Scientist: The target is a DUF5333 domain-containing protein from Methyloceanibacter, possibly just one domain of it. Where does the minibinder sit?

Colleague: Its three helices lie against a mostly helical surface, drawn largely from the target's C-terminal half. All structures and binding effects here are computed, not measured.

Scientist: This is the target: MRLEARHFGLWGLLVAGAGLMGTQADAAISLAVALKNYYAEYEIVQQCARRSQLTVEDVETAGTAMAAIEKYYFGRDDGLNKAHLKNQAIADKNYSFKILERSGESGFRPYCQMSLNELLRKATEVGTPASTQ

And this is the starting binder: EEEEEEEEAEELKKKIKKLFKNFAKYFKEKAEKSNDPKESYFLDFALEVAEIFQEEFEEGETKEEYEYLFNMAERNFNKFFRYLLQ

Co-folded model of the target and the binder:
């Protein structure tokens, strides 16, 4: 009955709790970190296209998604420092690719598609009129 | 004040070390049980990433470094879990 919740839910709960509930006490910091993380996914998508793991069309689709995500976060806090967050996101992308290079190229393609999917999922979430935070 | 911050950083480090170990164990066990070569291949990659984060975390010294590494790992492992669940 609760076998799935026991096997995955405990581990997923710990990760989700740390990311959603337990480690974020300050909403303003959470908004800035969240937006920076999506900028990092967009940077990853762009780098993936340079490495021929995604297409130019994928980058254009990601750009549209990122614009919607930006609008959502700046709509909640228009004092967010776009340039600063983008610089942090570039550093995050560089770190991610250093890790990927150590782990070998076997994970590059699914990793690239995961980053695109994260942007698309978030853009859909924030583009739904009844979906608000 | 300084002693409390050092204790907080030490406790955070212990929690994160346990979290990375648990992720590595999870990915390893799931890879061993998988009958899908694509899934098994991805799980081996996820295991390697978890081990690399563990190494990077051990080299960290400050609360800010631990928080950065935790956020990076959390985002990546949440993506990995979503991928595994479709």
């Amino acid at each position: 009955m609760r076998l799935e919740a026991r096997h995955f839910g405990l581990w997923g709960l710990l990760v989700a709790g740390a990311g959603l509930m337990g480690t974020q006490a300050d909403a303003a910091i959470s908004l800035a970190v969240a937006l920076k993380n999506y900028y990092a996914e967009y940077e990853i998508v762009q780098q993936c296209a340079r490495r021929s793991q995604l297409t130019v069309e994928d980058v254009e689709t990601a750009g549209t998604a990122m614009a919607a995500i930006e609008k959502y976060y700046f709509g909640r806090d228009d004092g967010l420092n776009k340039a600063h967050l983008k610089n942090q996101a570039i550093a995050d992308k560089n770190y991610s690719f250093k890790i990927l290079e150590r782990s070998g190229e076997s994970g590059f393609r699914p990793y690239c598609q995961m980053s695109l999917n994260e942007l698309l999922r978030k853009a859909t979430e924030v583009g739904t009129p009844a979906s608000t935070q | 004040e300084e002693e409390e911050e050092e204790e907080e950083a030490e406790e955070l480090k212990k929690k994160i070390k346990k979290l990375f170990k648990n992720f590595a164990k999870y990915f390893k066990e799931k890879a061993e049980k998988s009958n899908d070569p694509k899934e098994s291949y991805f799980l081996d990659f996820a295991l390697e990433v978890a081990e690399i984060f563990q190494e990077e975390f051990e080299e960290g010294e400050t609360k800010e470094e631990y928080e950065y590494l935790f956020n990076m790992a959390e985002r990546n492992f949440n993506k990995f879990f979503r991928y595994l669940l479709q």

The first round tries N71Q/E74V. Binder N71 has no steady contact, and E74 only grazes target V15. What happens?

Colleague: Predicted binding is essentially unchanged, so the starting binder remains the working design. The pose shifts, Q71 brushes target V33 and K36, and V74 has no stable partner. One marginal contact seems to replace another.

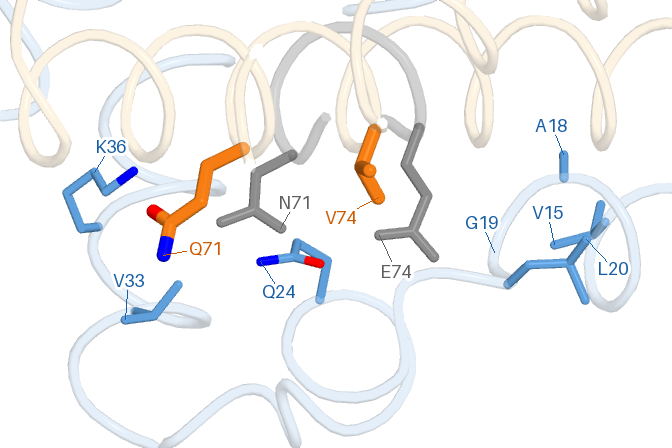
Binder E74V and N71Q near target V15, V33 and K36, with old side chains gray, new ones orange and target residues blue. The close-ups each come from a single predicted structure, whose polar contacts are dashed; a bond that most other predictions lack is treated as absent in the text.

Scientist: What about K79R/F80Y? On helix 3, K79 forms a salt bridge with target E41, hydrogen-bonds to S115 and touches E118. Binder F80 rests on target Y111 and M114.

Colleague: The pair is predicted to diminish binding sharply and is dropped. No reliable pose emerges. Both replacements look conservative, but this patch may not accommodate arginine's broader tip or tyrosine's hydroxyl.

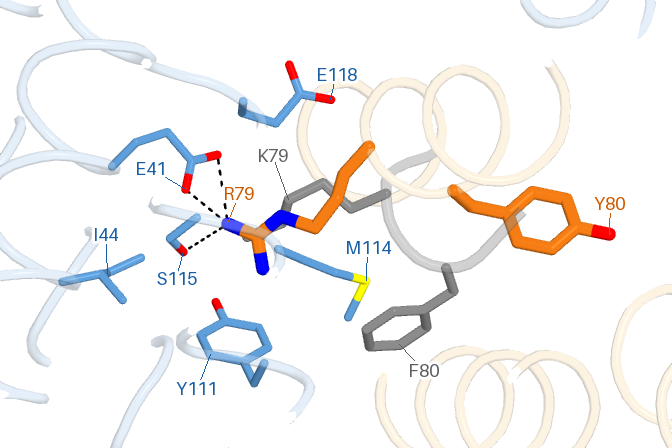
Binder K79R and F80Y with target E41, Y111, M114, S115 and E118.

Scientist: Next is E48S/I52V, on helix 2. E48 lies against target S103, and I52 against target I99, R102 and S103.

Colleague: This is predicted to boost binding and becomes the working design. Both smaller residues keep the same partners, while the pose shifts and binder R75 gains a hydrogen bond to target N37. Less bulk over target S103 may let the helices settle together, though two hydrophobic contacts nearby are lost.

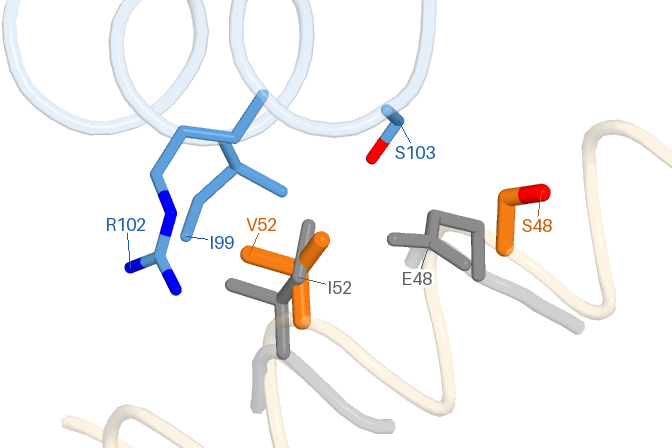
Binder I52V and E48S facing target I99, R102 and S103.

Scientist: And F80I/R82Q? F80 covers target Y111 and M114. Binder R82 pairs with target E118 but sits near the positive R121.

Colleague: Binding is expected to stay about level, and neither is kept. I80 loses steady contact and Q82 merely skims target M114 and E118. New contacts from binder K18 and L19 to target A18 may compensate.

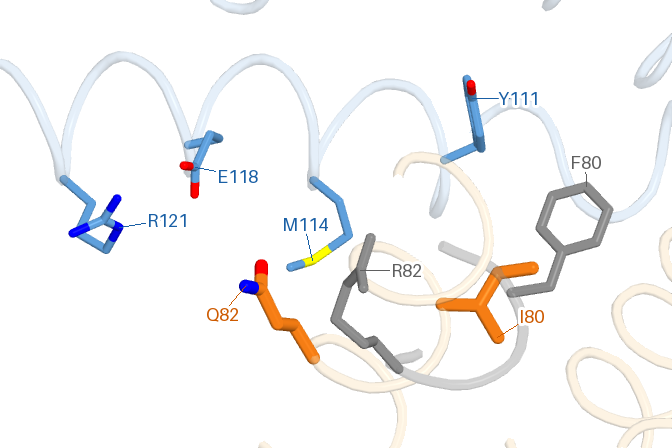
Binder R82Q and F80I beside target Y111, M114, E118 and R121.

Scientist: Then F45E/R82H. Binder F45 packs against target L100, S103 and G107, while R82 still lies between target E118 and R121.

Colleague: These are predicted to diminish binding, so the working design stands. In a shifted pose, H82 hydrogen-bonds to target E118, and E45 touches target F108 but approaches the negative E105. Losing the ring and bringing like charges together is the likelier cost.

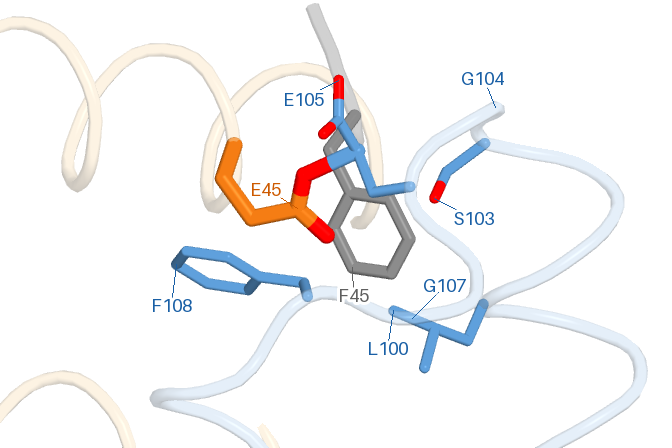
Binder F45E among target L100, S103, E105, G107 and F108.

Scientist: How about Y41F/Q86L? Binder Y41 hydrogen-bonds to target S106, including its backbone, and the terminal Q86 just reaches target N117.

Colleague: That is also predicted to diminish binding and is discarded. F41 still leans on target S106, but without a hydroxyl it cannot make those bonds, which probably explains the decline. L86 finds no lasting partner.

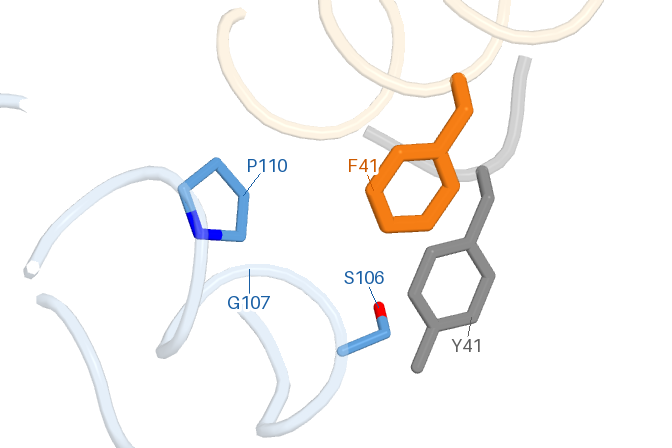
Binder Y41F near target S106, G107 and P110.

Scientist: Now R75V/N76M. R75 hydrogen-bonds to target N37 and pairs with D92, close to the positive K36. Binder N76 hydrogen-bonds to target Y111.

Colleague: Together they are predicted to boost binding, and both carry forward. V75 only brushes target N37 and E41, but M76 reaches target S96, I99, L100 and Y111. A flexible nonpolar chain plausibly suits that largely hydrophobic cluster better than an amide. Removing the repulsion from target K36 may help too.

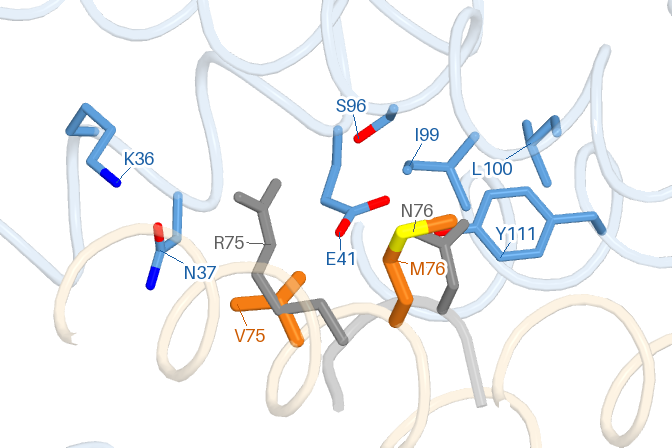
Binder N76M and R75V with target K36, N37, S96, I99, L100 and Y111.

Scientist: What of F23M/R82I/L85F? Binder F23, on helix 1, now touches target L14. R82 lies against target R121, like charge to like, and binder L85 has no steady partner.

Colleague: The trio is predicted to boost binding and forms the new working design. M23 stays on target L14, I82 meets target M114, and F85 reaches target L10. Less repulsion and more hydrophobic contact could both contribute, but their shares can't be separated.

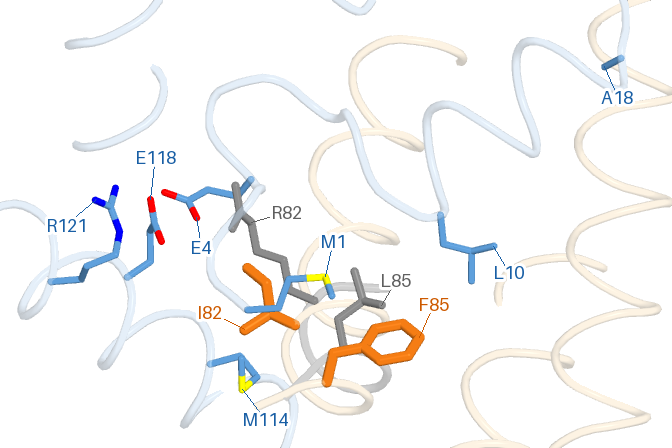
Binder R82I and L85F near target L10, M114, E118 and R121.

Scientist: Next, L19W/F53M/F77S. Binder L19 nestles among target W11, L14, V15 and L20. F53 covers target Y95 and I99, and F77 touches target W11.

Colleague: This set is predicted to diminish binding and isn't adopted. M53 keeps its partners, but the pose moves, W19 contacts target F8 instead, and S77 loses touch. Added bulk at one position and lost bulk at another probably spoil the fit around target W11.

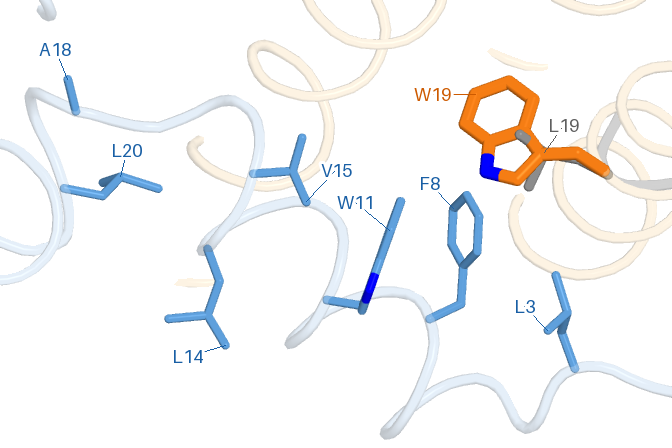
Binder L19W with target F8, W11, L14, V15 and L20.

Scientist: And F70V/F80W? F70 spans target W11, V15 and L20, while binder F80 rests on target Y111.

Colleague: They are predicted to diminish binding, so both phenylalanines stay. W80 still meets target Y111, but V70 hardly reaches target W11, and binder F77 loses it too. Valine looks too short for this patch.

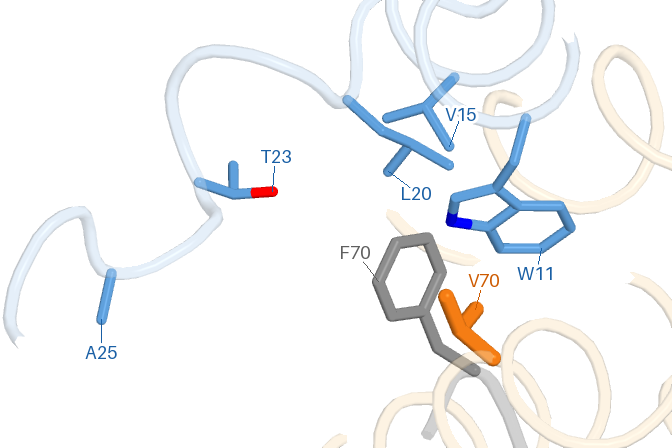
Binder F70V facing target W11, V15 and L20.

Scientist: What does F53Y/N71E do? F53 sits on target Y95 and I99, and binder N71 has no regular partner.

Colleague: It makes no appreciable difference to predicted binding and isn't retained. Y53 keeps both contacts and E71 makes none that last. The ring apparently does the same job with a hydroxyl attached.

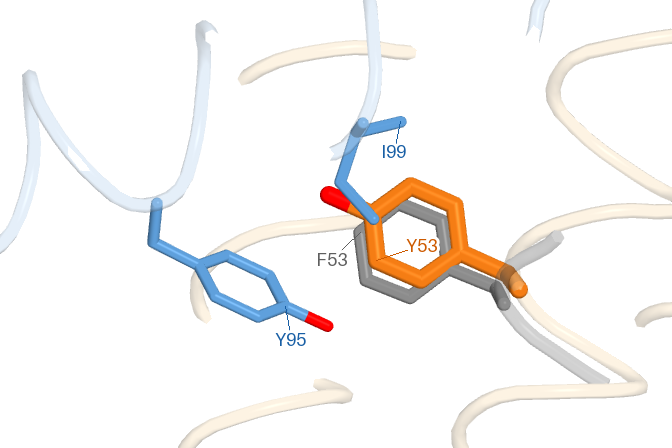
Binder F53Y against target Y95 and I99.

Scientist: Then F42Y/F45Y/F70V. F42 contacts target P110 and Y111, F45 covers target L100, S103, G104 and G107, and F70 spans target W11, V15 and L20.

Colleague: The combination is predicted to diminish binding and is set aside. Y45 adds hydrogen bonds to the target backbone at L100 and G104, but Y42 loses target Y111 and V70 has no steady contact. F70V recurs from an earlier decline, making it a suspect, though the tyrosines aren't cleared.

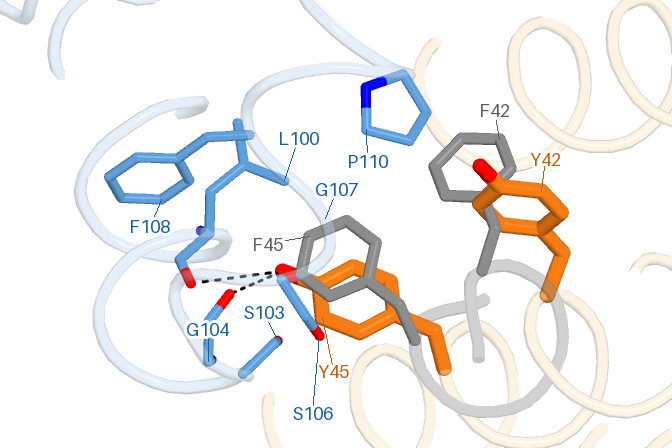
Binder F45Y and F42Y near target L100, G104, G107 and P110.

Scientist: How about M23Y/I82R? Binder M23 touches target L14, and I82 touches target M114.

Colleague: Those are predicted to diminish binding, and the working design is unchanged. The pose shifts and Y23 moves onto target W11. R82 pairs with target E118 but again sits near R121, so repulsion may offset the salt bridge. The tyrosine could also be responsible.

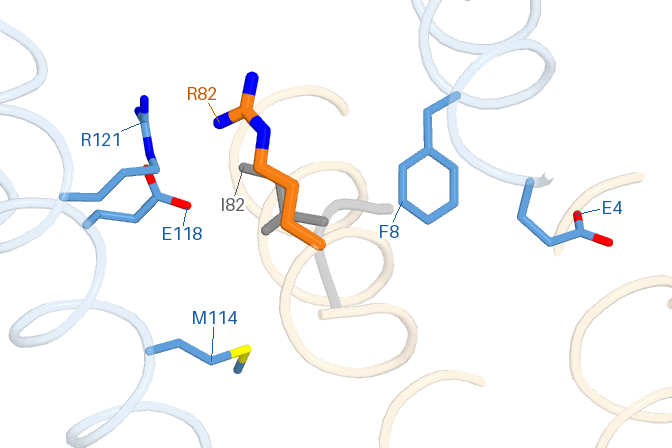
Binder I82R beside target M114, E118 and R121.

Scientist: Next is K15V/F81K. Binder K15 hydrogen-bonds to the backbone of target G19 and lies along L20. F81 packs against target L10, W11 and L14.

Colleague: This pair is predicted to diminish binding greatly and is dropped. In an altered pose, V15 touches target F8 and K81 keeps only target L14. Valine's side chain cannot hydrogen-bond, and lysine brings charge into a greasy patch, so both are plausible causes.

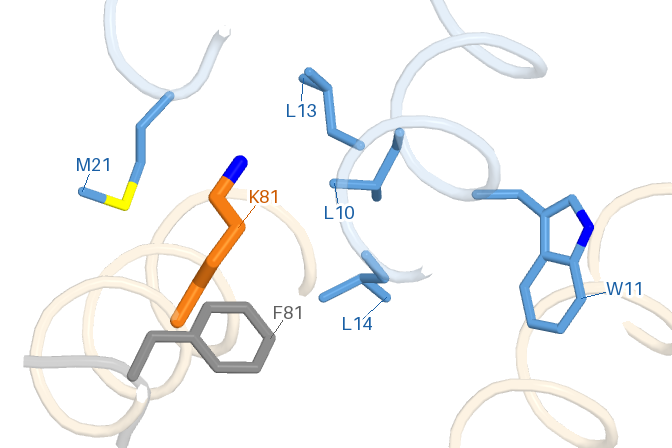
Binder F81K with target L10, W11 and L14.

Scientist: And V49P/E74R? Binder V49, within helix 2, lightly touches target I99 and S103. E74 now lies against target W11.

Colleague: They are predicted to diminish binding severely, so neither survives. P49 contacts target S103, R74 has no stable partner, and binder Y41 and F42 lose contacts as the pose moves. Proline lacks the backbone hydrogen a helix needs and may distort this one.

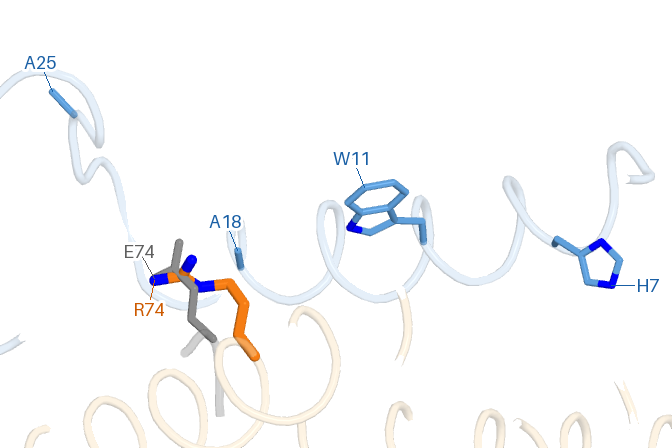
Binder E74R near target H7 and W11.

Scientist: What about F42M/V75A? F42 rests on target P110 and Y111, and binder V75 just grazes target E41.

Colleague: These are predicted to diminish binding and aren't kept. M42 holds target P110 and swaps Y111 for M114, while A75 has no steady contact. Tyrosine at this position also lost target Y111, so phenylalanine may fit best, though it was never replaced alone.

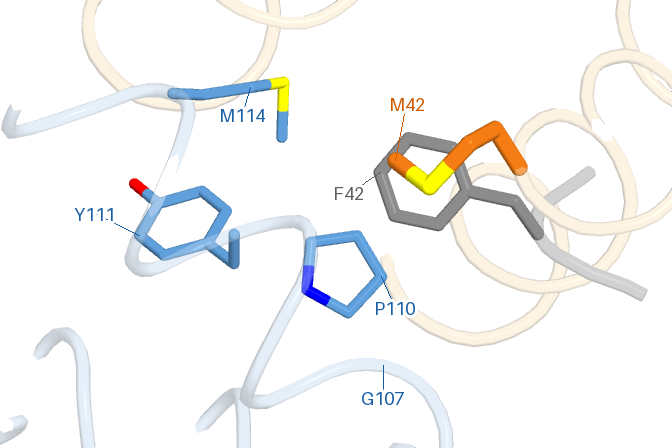
Binder F42M with target P110, Y111 and M114.

Scientist: Now L19R/A73P. Binder L19 sits among target W11, L14, V15 and L20, and A73 touches target W11 from helix 3.

Colleague: The pair is predicted to diminish binding drastically and is rejected. There is no trustworthy pose to read contacts from. Charge in a hydrophobic cluster or proline within a helix could each explain it.

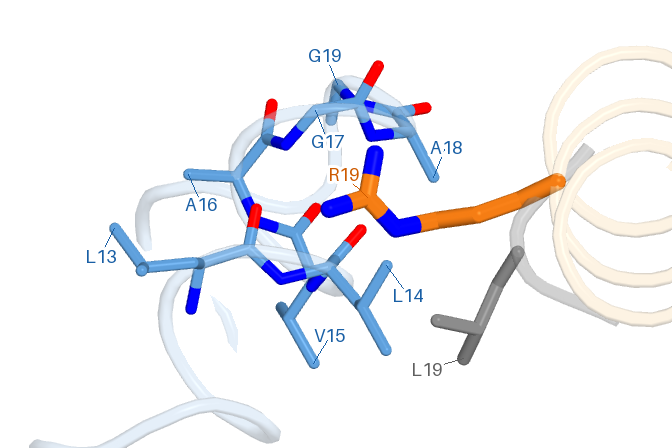
Binder L19R laid onto the working design's pose, near target L14, V15 and A18.

Scientist: And E55N/E56V/E74Q? E55 forms a salt bridge with target R102. Binder E56 pairs with target K98 and R102, hydrogen-bonds to Y95 and touches I99. Binder E74 lies against target W11.

Colleague: This is predicted to diminish binding steeply, so the glutamates stay. Q74 keeps target W11 and V56 packs against target I99 and R102, but N55 scarcely reaches R102. Losing the salt bridges and hydrogen bond is the likeliest reason.

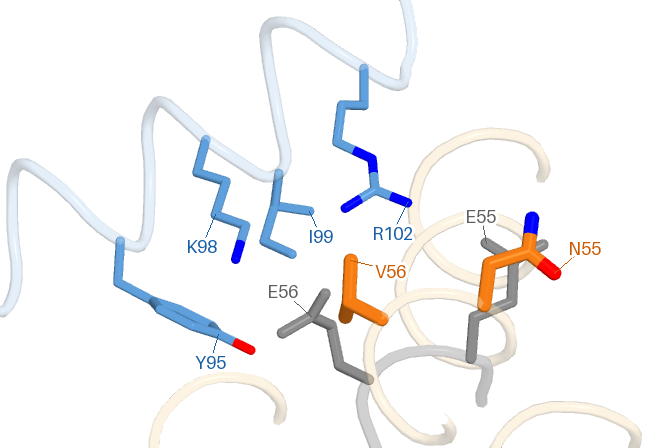
Binder E56V and E55N facing target Y95, K98, I99 and R102.

Scientist: Which design comes out best overall?

Colleague: The one carrying F23M/E48S/I52V/R75V/N76M/R82I/L85F. Its modelled interface is confident, and it is predicted to bind far better than the start: EEEEEEEEAEELKKKIKKLFKNMAKYFKEKAEKSNDPKESYFLDFALSVAEVFQEEFEEGETKEEYEYLFNMAEVMFNKFFIYLFQ

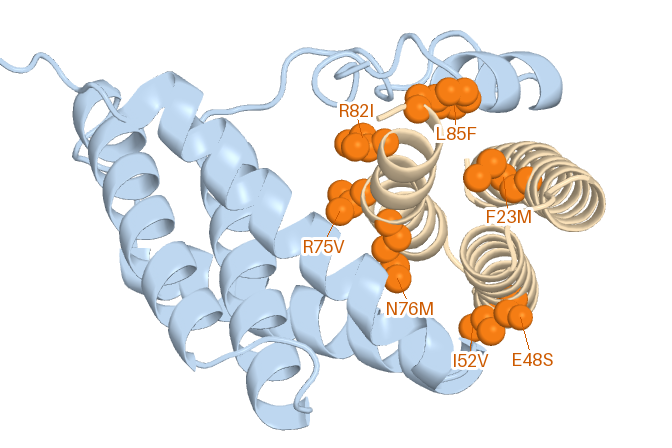
The whole final complex, target pale blue and binder pale orange, with side chains that differ from the start as orange spheres.

Scientist: So what does this target want from a binder?

Colleague: The predictions favor hydrophobic coverage of two regions, though every round combines replacements, so individual roles are inferred. Around target L10, W11, L14, V15 and L20, they favor binder L19, M23 and phenylalanines at 70, 77, 81 and 85. Across target Y95 to M114, they favor binder F42, F45, M76, nonpolar I82 and an aromatic ring at 53, with compact S48 and V52 over target S103.

Polar partners matter in specific places: binder E55 and E56 opposite target K98 and R102, Y41 at target S106, K79 at target E41, and K15 at the backbone of target G19.

The predictions argue against prolines within helices, charges in the hydrophobic patches, like charges near target E105 or R121, and shrinking the rings that meet target W11.